Design review of a minibinder against a DUF2935 domain-containing protein

The target was a DUF2935 domain-containing protein from Bacillota, and the sequence used may represent a single domain of it. Its site was a mostly helical surface, where acidic side chains lay among aromatic rings and beside a hydrophobic patch.

Target sequence: MLFVYGDKMPLRILDEADFWKQQEAEHTVVIRQLVHNLEPRFVRALQVWEQMLERTRAAVRRMIELFVWTDPRAAAVFHGELLHLIDHCLRESRAFIHLLDQLGVESPAMYSNPTVMVVLNHIRRESEYFIGVAQAILAGHRRYTVQGAAAG

Starting minibinder, 81 residues: GKSLEEQLREMKEYFRQFVRDNPELAREALENGRLNEFFQLFKEEYIRDKGLDAEDEEVRILFKLFPGSQFRESIHEFLYQ

All structures and binding outcomes described here were computational predictions, not measurements.

In the starting design, binder Leu65 rested in the patch formed by target Val30, Val119, His122 and Ile123. Binder Leu35 and Asn36 hydrogen-bonded to target Asp15, while the binder's fifth helix ran past target Glu126 and Tyr129. Each mutant was made from the best design so far, the incumbent, and compared with it.

The first mutant had lysine in place of binder Phe39 and histidine in place of Arg72. Phe39 had made no consistent contact, while Arg72 had lain against target Glu16, Phe19 and Tyr129, forming a salt bridge with the glutamate. The calculation favored the pair, and this mutant became the incumbent. Lys39 met target Phe19, hydrogen-bonded to Gln23 and formed a salt bridge with Glu26, while His72 hydrogen-bonded to target Glu16 and stayed against Tyr129. Lysine plausibly suited a spot offering both a ring and an acid, though neither mutation could be credited alone.

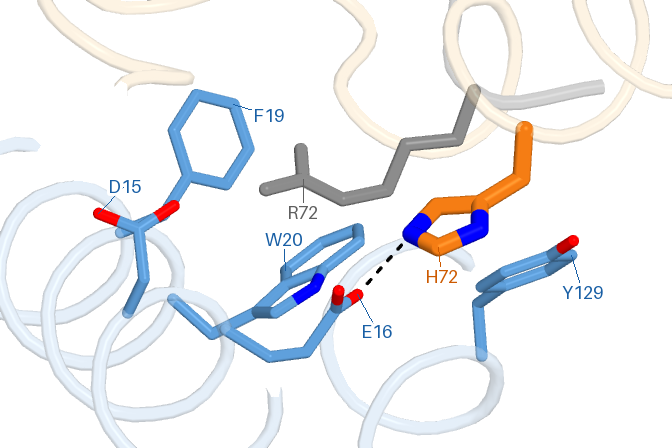
Histidine in place of binder Arg72, with the old side chain gray, the new one orange and target residues, including Glu16, Phe19 and Tyr129, blue. These views use one predicted model apiece and draw its polar contacts as dashes; the discussion ignores those that don't recur across predictions.

Next came valine in place of binder Lys64, which had stretched across target Glu26, Val29 and Val30 and made a backbone hydrogen bond to His27. This was computed to be strongly unfavorable. Of those partners valine kept only Val30, suggesting that a short, uncharged side chain could not span this partly acidic surface.

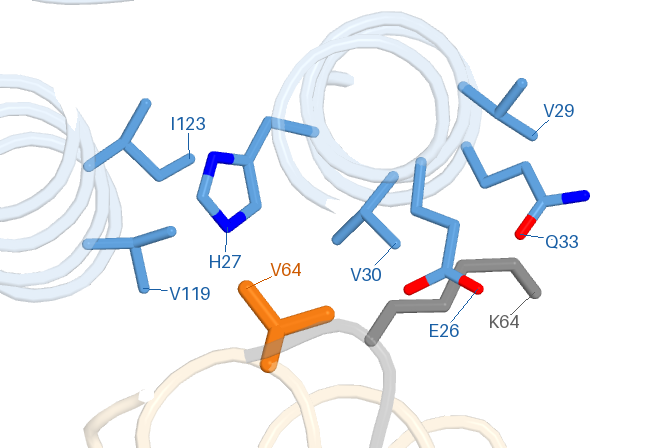
Valine in place of binder Lys64, shown with target Glu26, His27, Val29 and Val30.

Another mutant put phenylalanine in place of the same Lys64 and leucine in place of binder Glu31, which had grazed target Lys8 and Arg12. The calculation heavily disfavored it. Leu31 only brushed target Arg12, and Phe64 kept the lysine's contacts except with target Val29. Both replacements of Lys64 thus gave up that contact and a positive charge, a possible shared cause, although Leu31 may have contributed here.

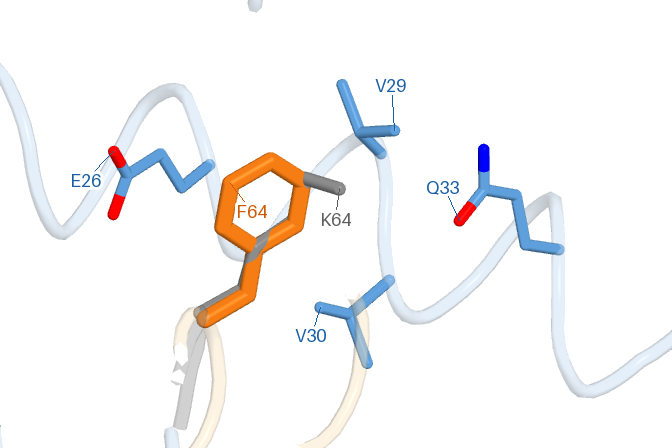
Phenylalanine in place of binder Lys64, shown with target Glu26, Val29, Val30 and Gln33.

Alanine in place of binder Asn32 was combined with aspartate in place of Leu35. The asparagine had skimmed target Lys8, and the leucine had covered target Asp15, Glu16 and Phe19, with its backbone bonded to Asp15. The computed result was much less favorable. Ala32 made only marginal contact with target Asp15, while Asp35 stayed on target Phe19 but brought its negative charge close to Glu16. Repulsion was a likely factor, though it was not isolated.

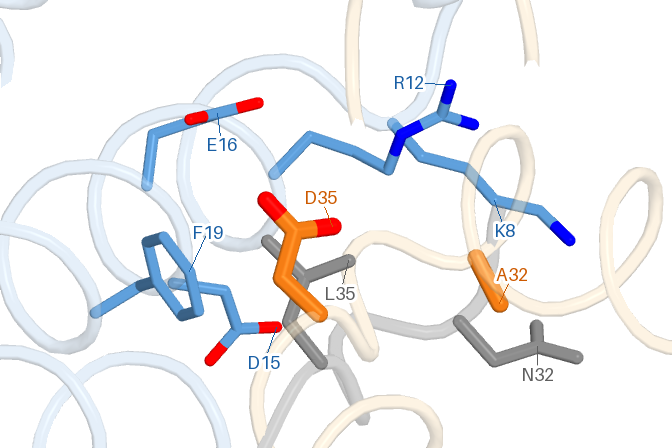
Aspartate in place of binder Leu35 and alanine in place of Asn32, shown with target Lys8, Asp15, Glu16 and Phe19.

The following mutant carried aspartate in place of binder Asn36 and phenylalanine in place of Ser69. Asn36 had hydrogen-bonded to target Asp18 and Gln22, and Ser69 had bonded to target Glu126 and touched Tyr129. It was strongly disfavored by the calculation. The binder could not be placed reliably, leaving no new contacts to interpret. An acid facing target Asp18 might have been repelled, but either mutation could have been responsible.

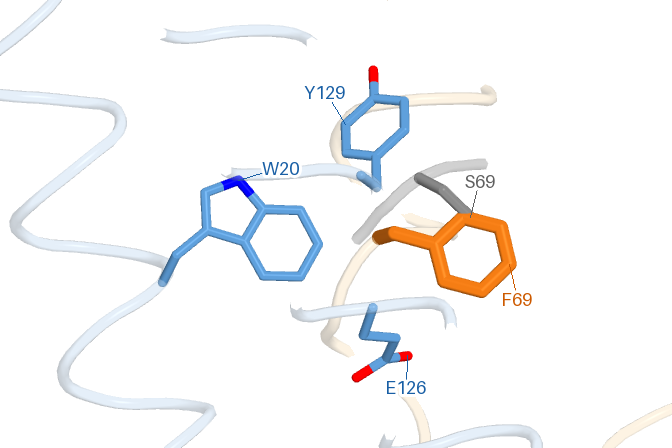
Phenylalanine in place of binder Ser69, shown with target Trp20, Glu126 and Tyr129.

Phenylalanine was then tried in place of binder Leu65, the occupant of the target's hydrophobic patch. It was computed to be far less favorable than the incumbent. The ring reached the same residues, but the backbone hydrogen bond to target His122 disappeared, as did the one from binder Lys64 to target His27. The extra bulk probably displaced the binder's backbone.

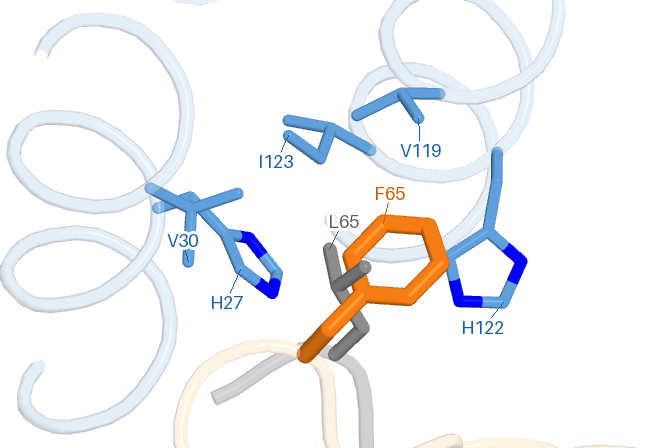
Phenylalanine in place of binder Leu65, shown with target Val30, Val119, His122 and Ile123.

Aspartate in place of binder Leu65 altered the same contact with the patch. The calculation disfavored it by a wide margin and gave no dependable arrangement of the complex. Burying a charge among valines and an isoleucine would be expected to be costly, since they cannot replace the water it gives up.

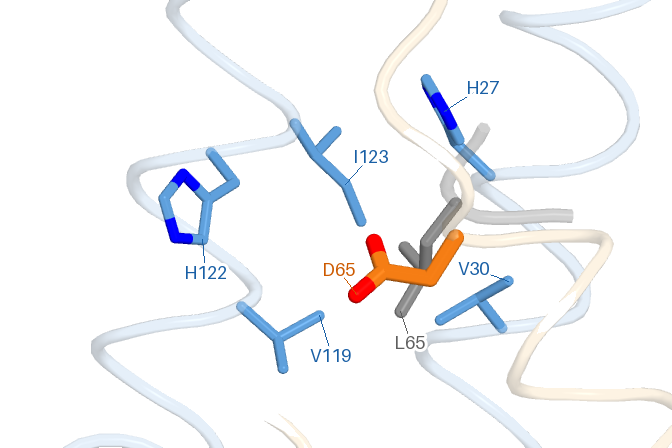
Aspartate in place of binder Leu65, shown with target Val30, Val119, His122 and Ile123.

In the adjoining loop, histidine went in place of binder Pro67, which had only lightly touched target His122 and Glu126. This mutation was computed to be highly unfavorable, and the binder's position became uncertain. Such faint contacts did not explain the result, but proline's rigidity may have shaped the turn into the fifth helix.

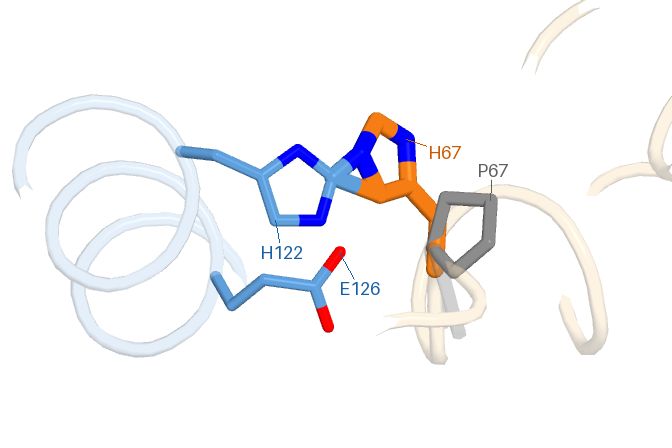
Histidine in place of binder Pro67, shown with target His122 and Glu126.

Lysine in place of binder Gly33 came together with tryptophan in place of His72. The glycine had grazed target Asp15, and the histidine had engaged target Glu16 and Tyr129. The calculation disfavored this mutant. Lys33 formed a salt bridge with target Asp15, and Trp72 spread over target Asp15, Glu16, Phe19, Trp20 and Tyr129. However, the binder shifted and lost hydrogen bonds to target Asp15, Glu16 and Asp18, which may have outweighed the gains.

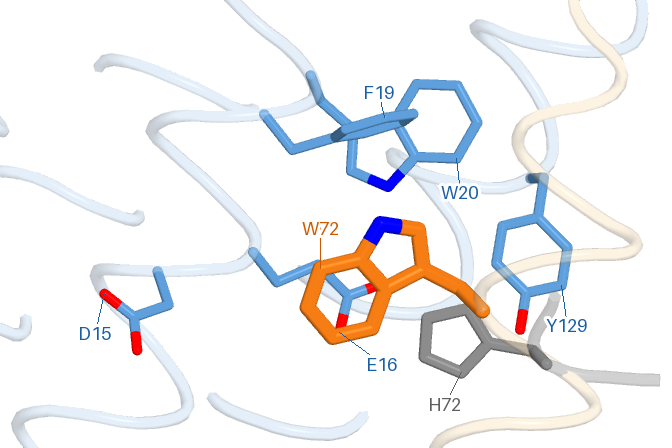
Tryptophan in place of binder His72, shown with target Glu16, Phe19, Trp20 and Tyr129.

Serine in place of binder Glu57, which had brushed target Gln33, was paired with phenylalanine in place of binder Ser69, the partner of target Glu126 and Tyr129. The combination was computed to be strongly unfavorable. Ser57 made no lasting contact, while Phe69 lay against target Arg125, Glu126 and Tyr129 and kept only the backbone hydrogen bond to Glu126. Both mutants containing Phe69 had now fared badly, casting suspicion on the large ring, although it was never tested alone.

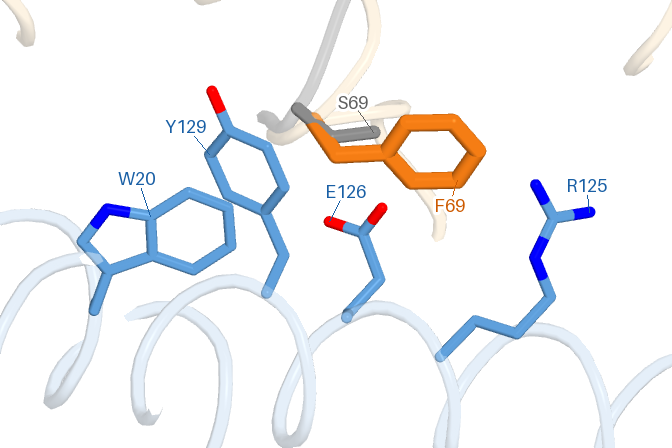
Phenylalanine in place of binder Ser69, shown with target Arg125, Glu126 and Tyr129.

Alanine in place of binder Gly68 added a methyl group where the backbone had hydrogen-bonded to target Glu126. The calculation was essentially indifferent, and the incumbent stayed. Ala68 kept that bond and reached target Phe19, Trp20 and Gln23. Losses elsewhere, including the salt bridge from binder Lys39 to target Glu26, may have offset the added packing.

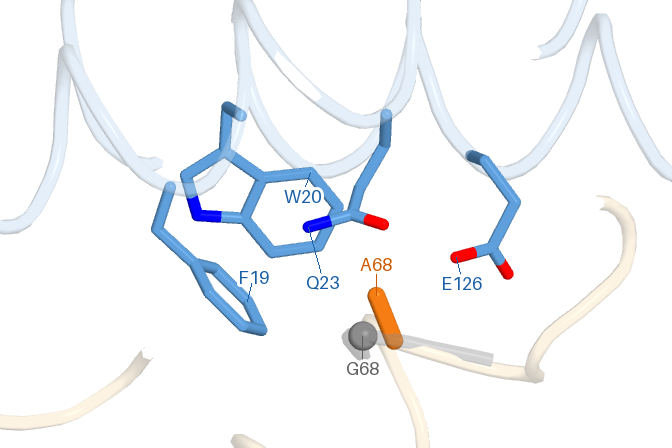
Alanine in place of binder Gly68, shown with target Phe19, Trp20, Gln23 and Glu126.

The next mutant had tyrosine in place of binder Gly33, at the edge of target Asp15, and threonine in place of binder Lys39, which had engaged target Phe19, Gln23 and Glu26. It was heavily disfavored by the calculation. Tyr33 lay across target Lys8, Leu11, Arg12 and Asp15, whereas Thr39 retained only target Phe19. Losing either lysine's reach and charge or glycine's flexibility in the loop could have accounted for the outcome.

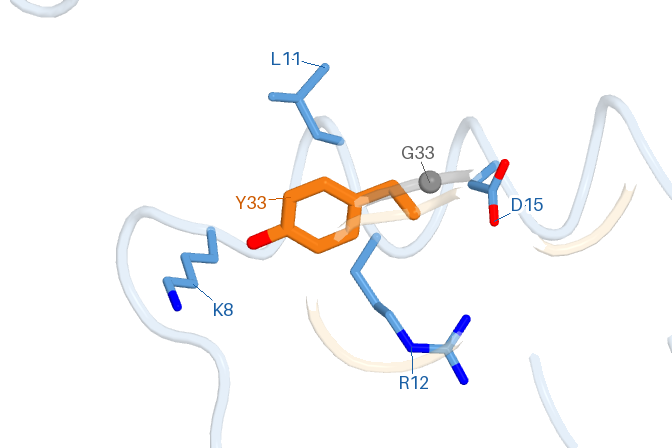
Tyrosine in place of binder Gly33, shown with target Lys8, Leu11, Arg12 and Asp15.

Arginine was put in place of binder Glu73, which had made only glancing contact with target Tyr129. The mutation was computed to be favorable and was carried forward in a new incumbent. Arg73 rested against target Met1 and Tyr129, and neighbouring binder His72 gained contact with target Phe3 and a hydrogen bond to Tyr129, although hydrogen bonds to target Gln22 and Gln23 were lost. The longer side chain probably covered the tyrosine better, and its charge may have suited the acidic site.

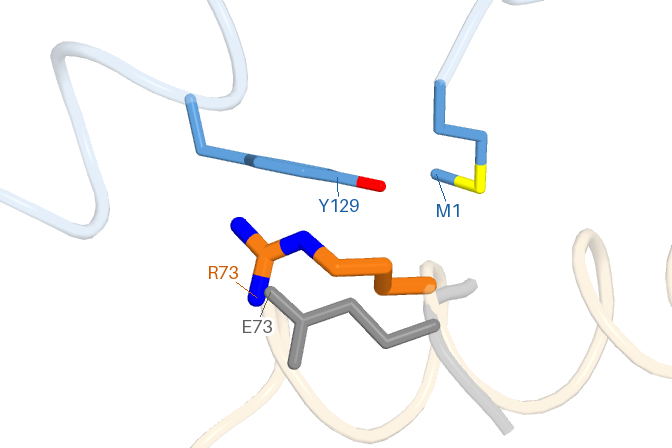
Arginine in place of binder Glu73, shown with target Met1 and Tyr129.

On that background, arginine went in place of binder Tyr80, which had no persistent partner on the target. The computed outcome was about even, and the mutation was not kept. Arg80 found no partner either, consistent with a position outside the interface.

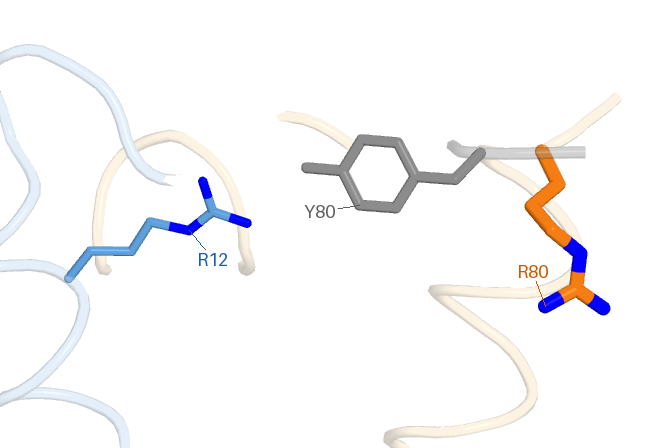
Arginine in place of binder Tyr80, shown with target Arg12.

Isoleucine was tried in place of binder Phe63, which had scarcely reached target Glu26. The calculation disfavored it. Ile63 made no stable contact, and elsewhere on its helix, binder Glu57 and Lys64 lost hydrogen bonds to target Gln33 while binder Ile61 left target Val30. The phenylalanine may therefore have helped position the fourth helix.

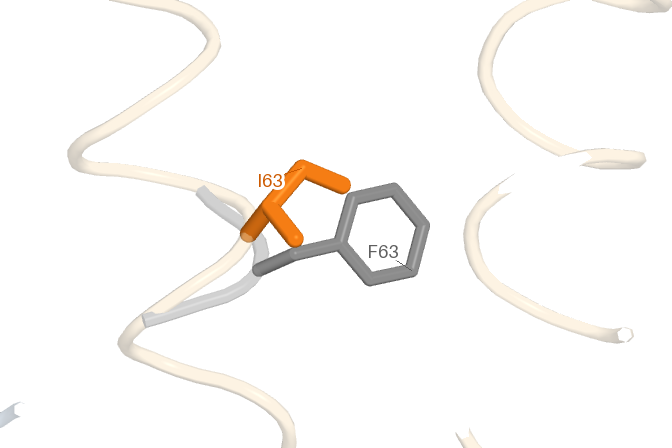
Isoleucine in place of binder Phe63, with no target residue near enough to be drawn.

Isoleucine in place of binder Ser69 removed the hydroxyl that had bonded to target Glu126 beside Tyr129. It was computed to be roughly neutral, so the incumbent remained. Ile69 kept the backbone bond and touched target Arg125, Glu126 and Tyr129, suggesting that the hydroxyl was dispensable here. Phenylalanine had reached the same partners, so those contacts did not explain the different outcomes.

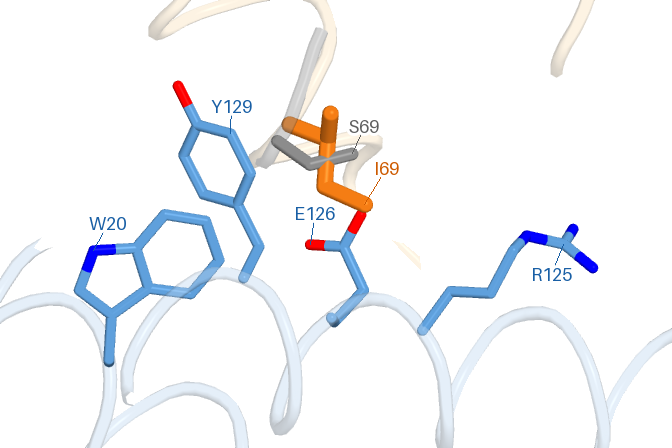
Isoleucine in place of binder Ser69, shown with target Arg125, Glu126 and Tyr129.

The best design overall carried lysine in place of Phe39, histidine in place of Arg72 and arginine in place of Glu73. The calculation strongly favored it over the start, and its interface was predicted with confidence.

Final sequence: GKSLEEQLREMKEYFRQFVRDNPELAREALENGRLNEFKQLFKEEYIRDKGLDAEDEEVRILFKLFPGSQFHRSIHEFLYQ

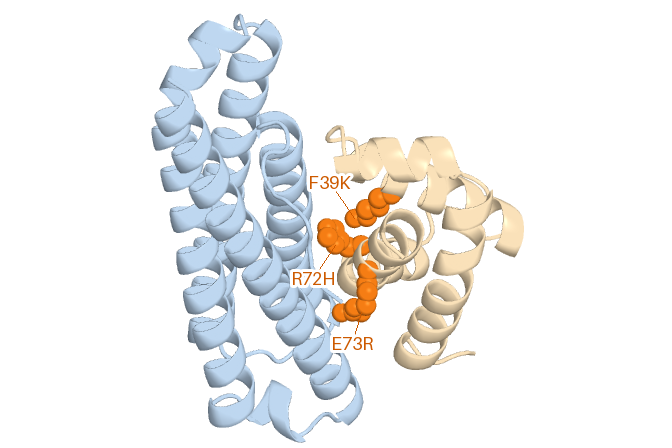
The whole final complex, with the target pale blue, the binder pale orange and side chains that differ from the start as orange spheres.

For this target, the predictions favored leucine at binder position 65 in the hydrophobic patch, flanked by a long, positively charged lysine at 64. They also favored keeping binder Phe63 and Pro67, which probably supported the interface indirectly. Around target Asp15, Glu16, Asp18 and Phe19, the preferred binder set was hydrophobic Leu35, neutral polar Asn36 and Lys39, although that evidence came from paired mutations and Lys39 retained only its Phe19 contact in the final model. Near target Glu126 and Tyr129, the predictions favored binder Arg73 alongside His72, and accepted glycine or alanine at 68 and serine or isoleucine at 69, all of which kept their backbone bonds to the glutamate. They argued against aspartate or phenylalanine at 65 and, less certainly, against acids at 35 and 36, bulky replacements for Gly33, phenylalanine at 69 and tryptophan at 72. Added contact tended to bring no predicted benefit when existing polar bonds were lost, with Arg73 a clear exception.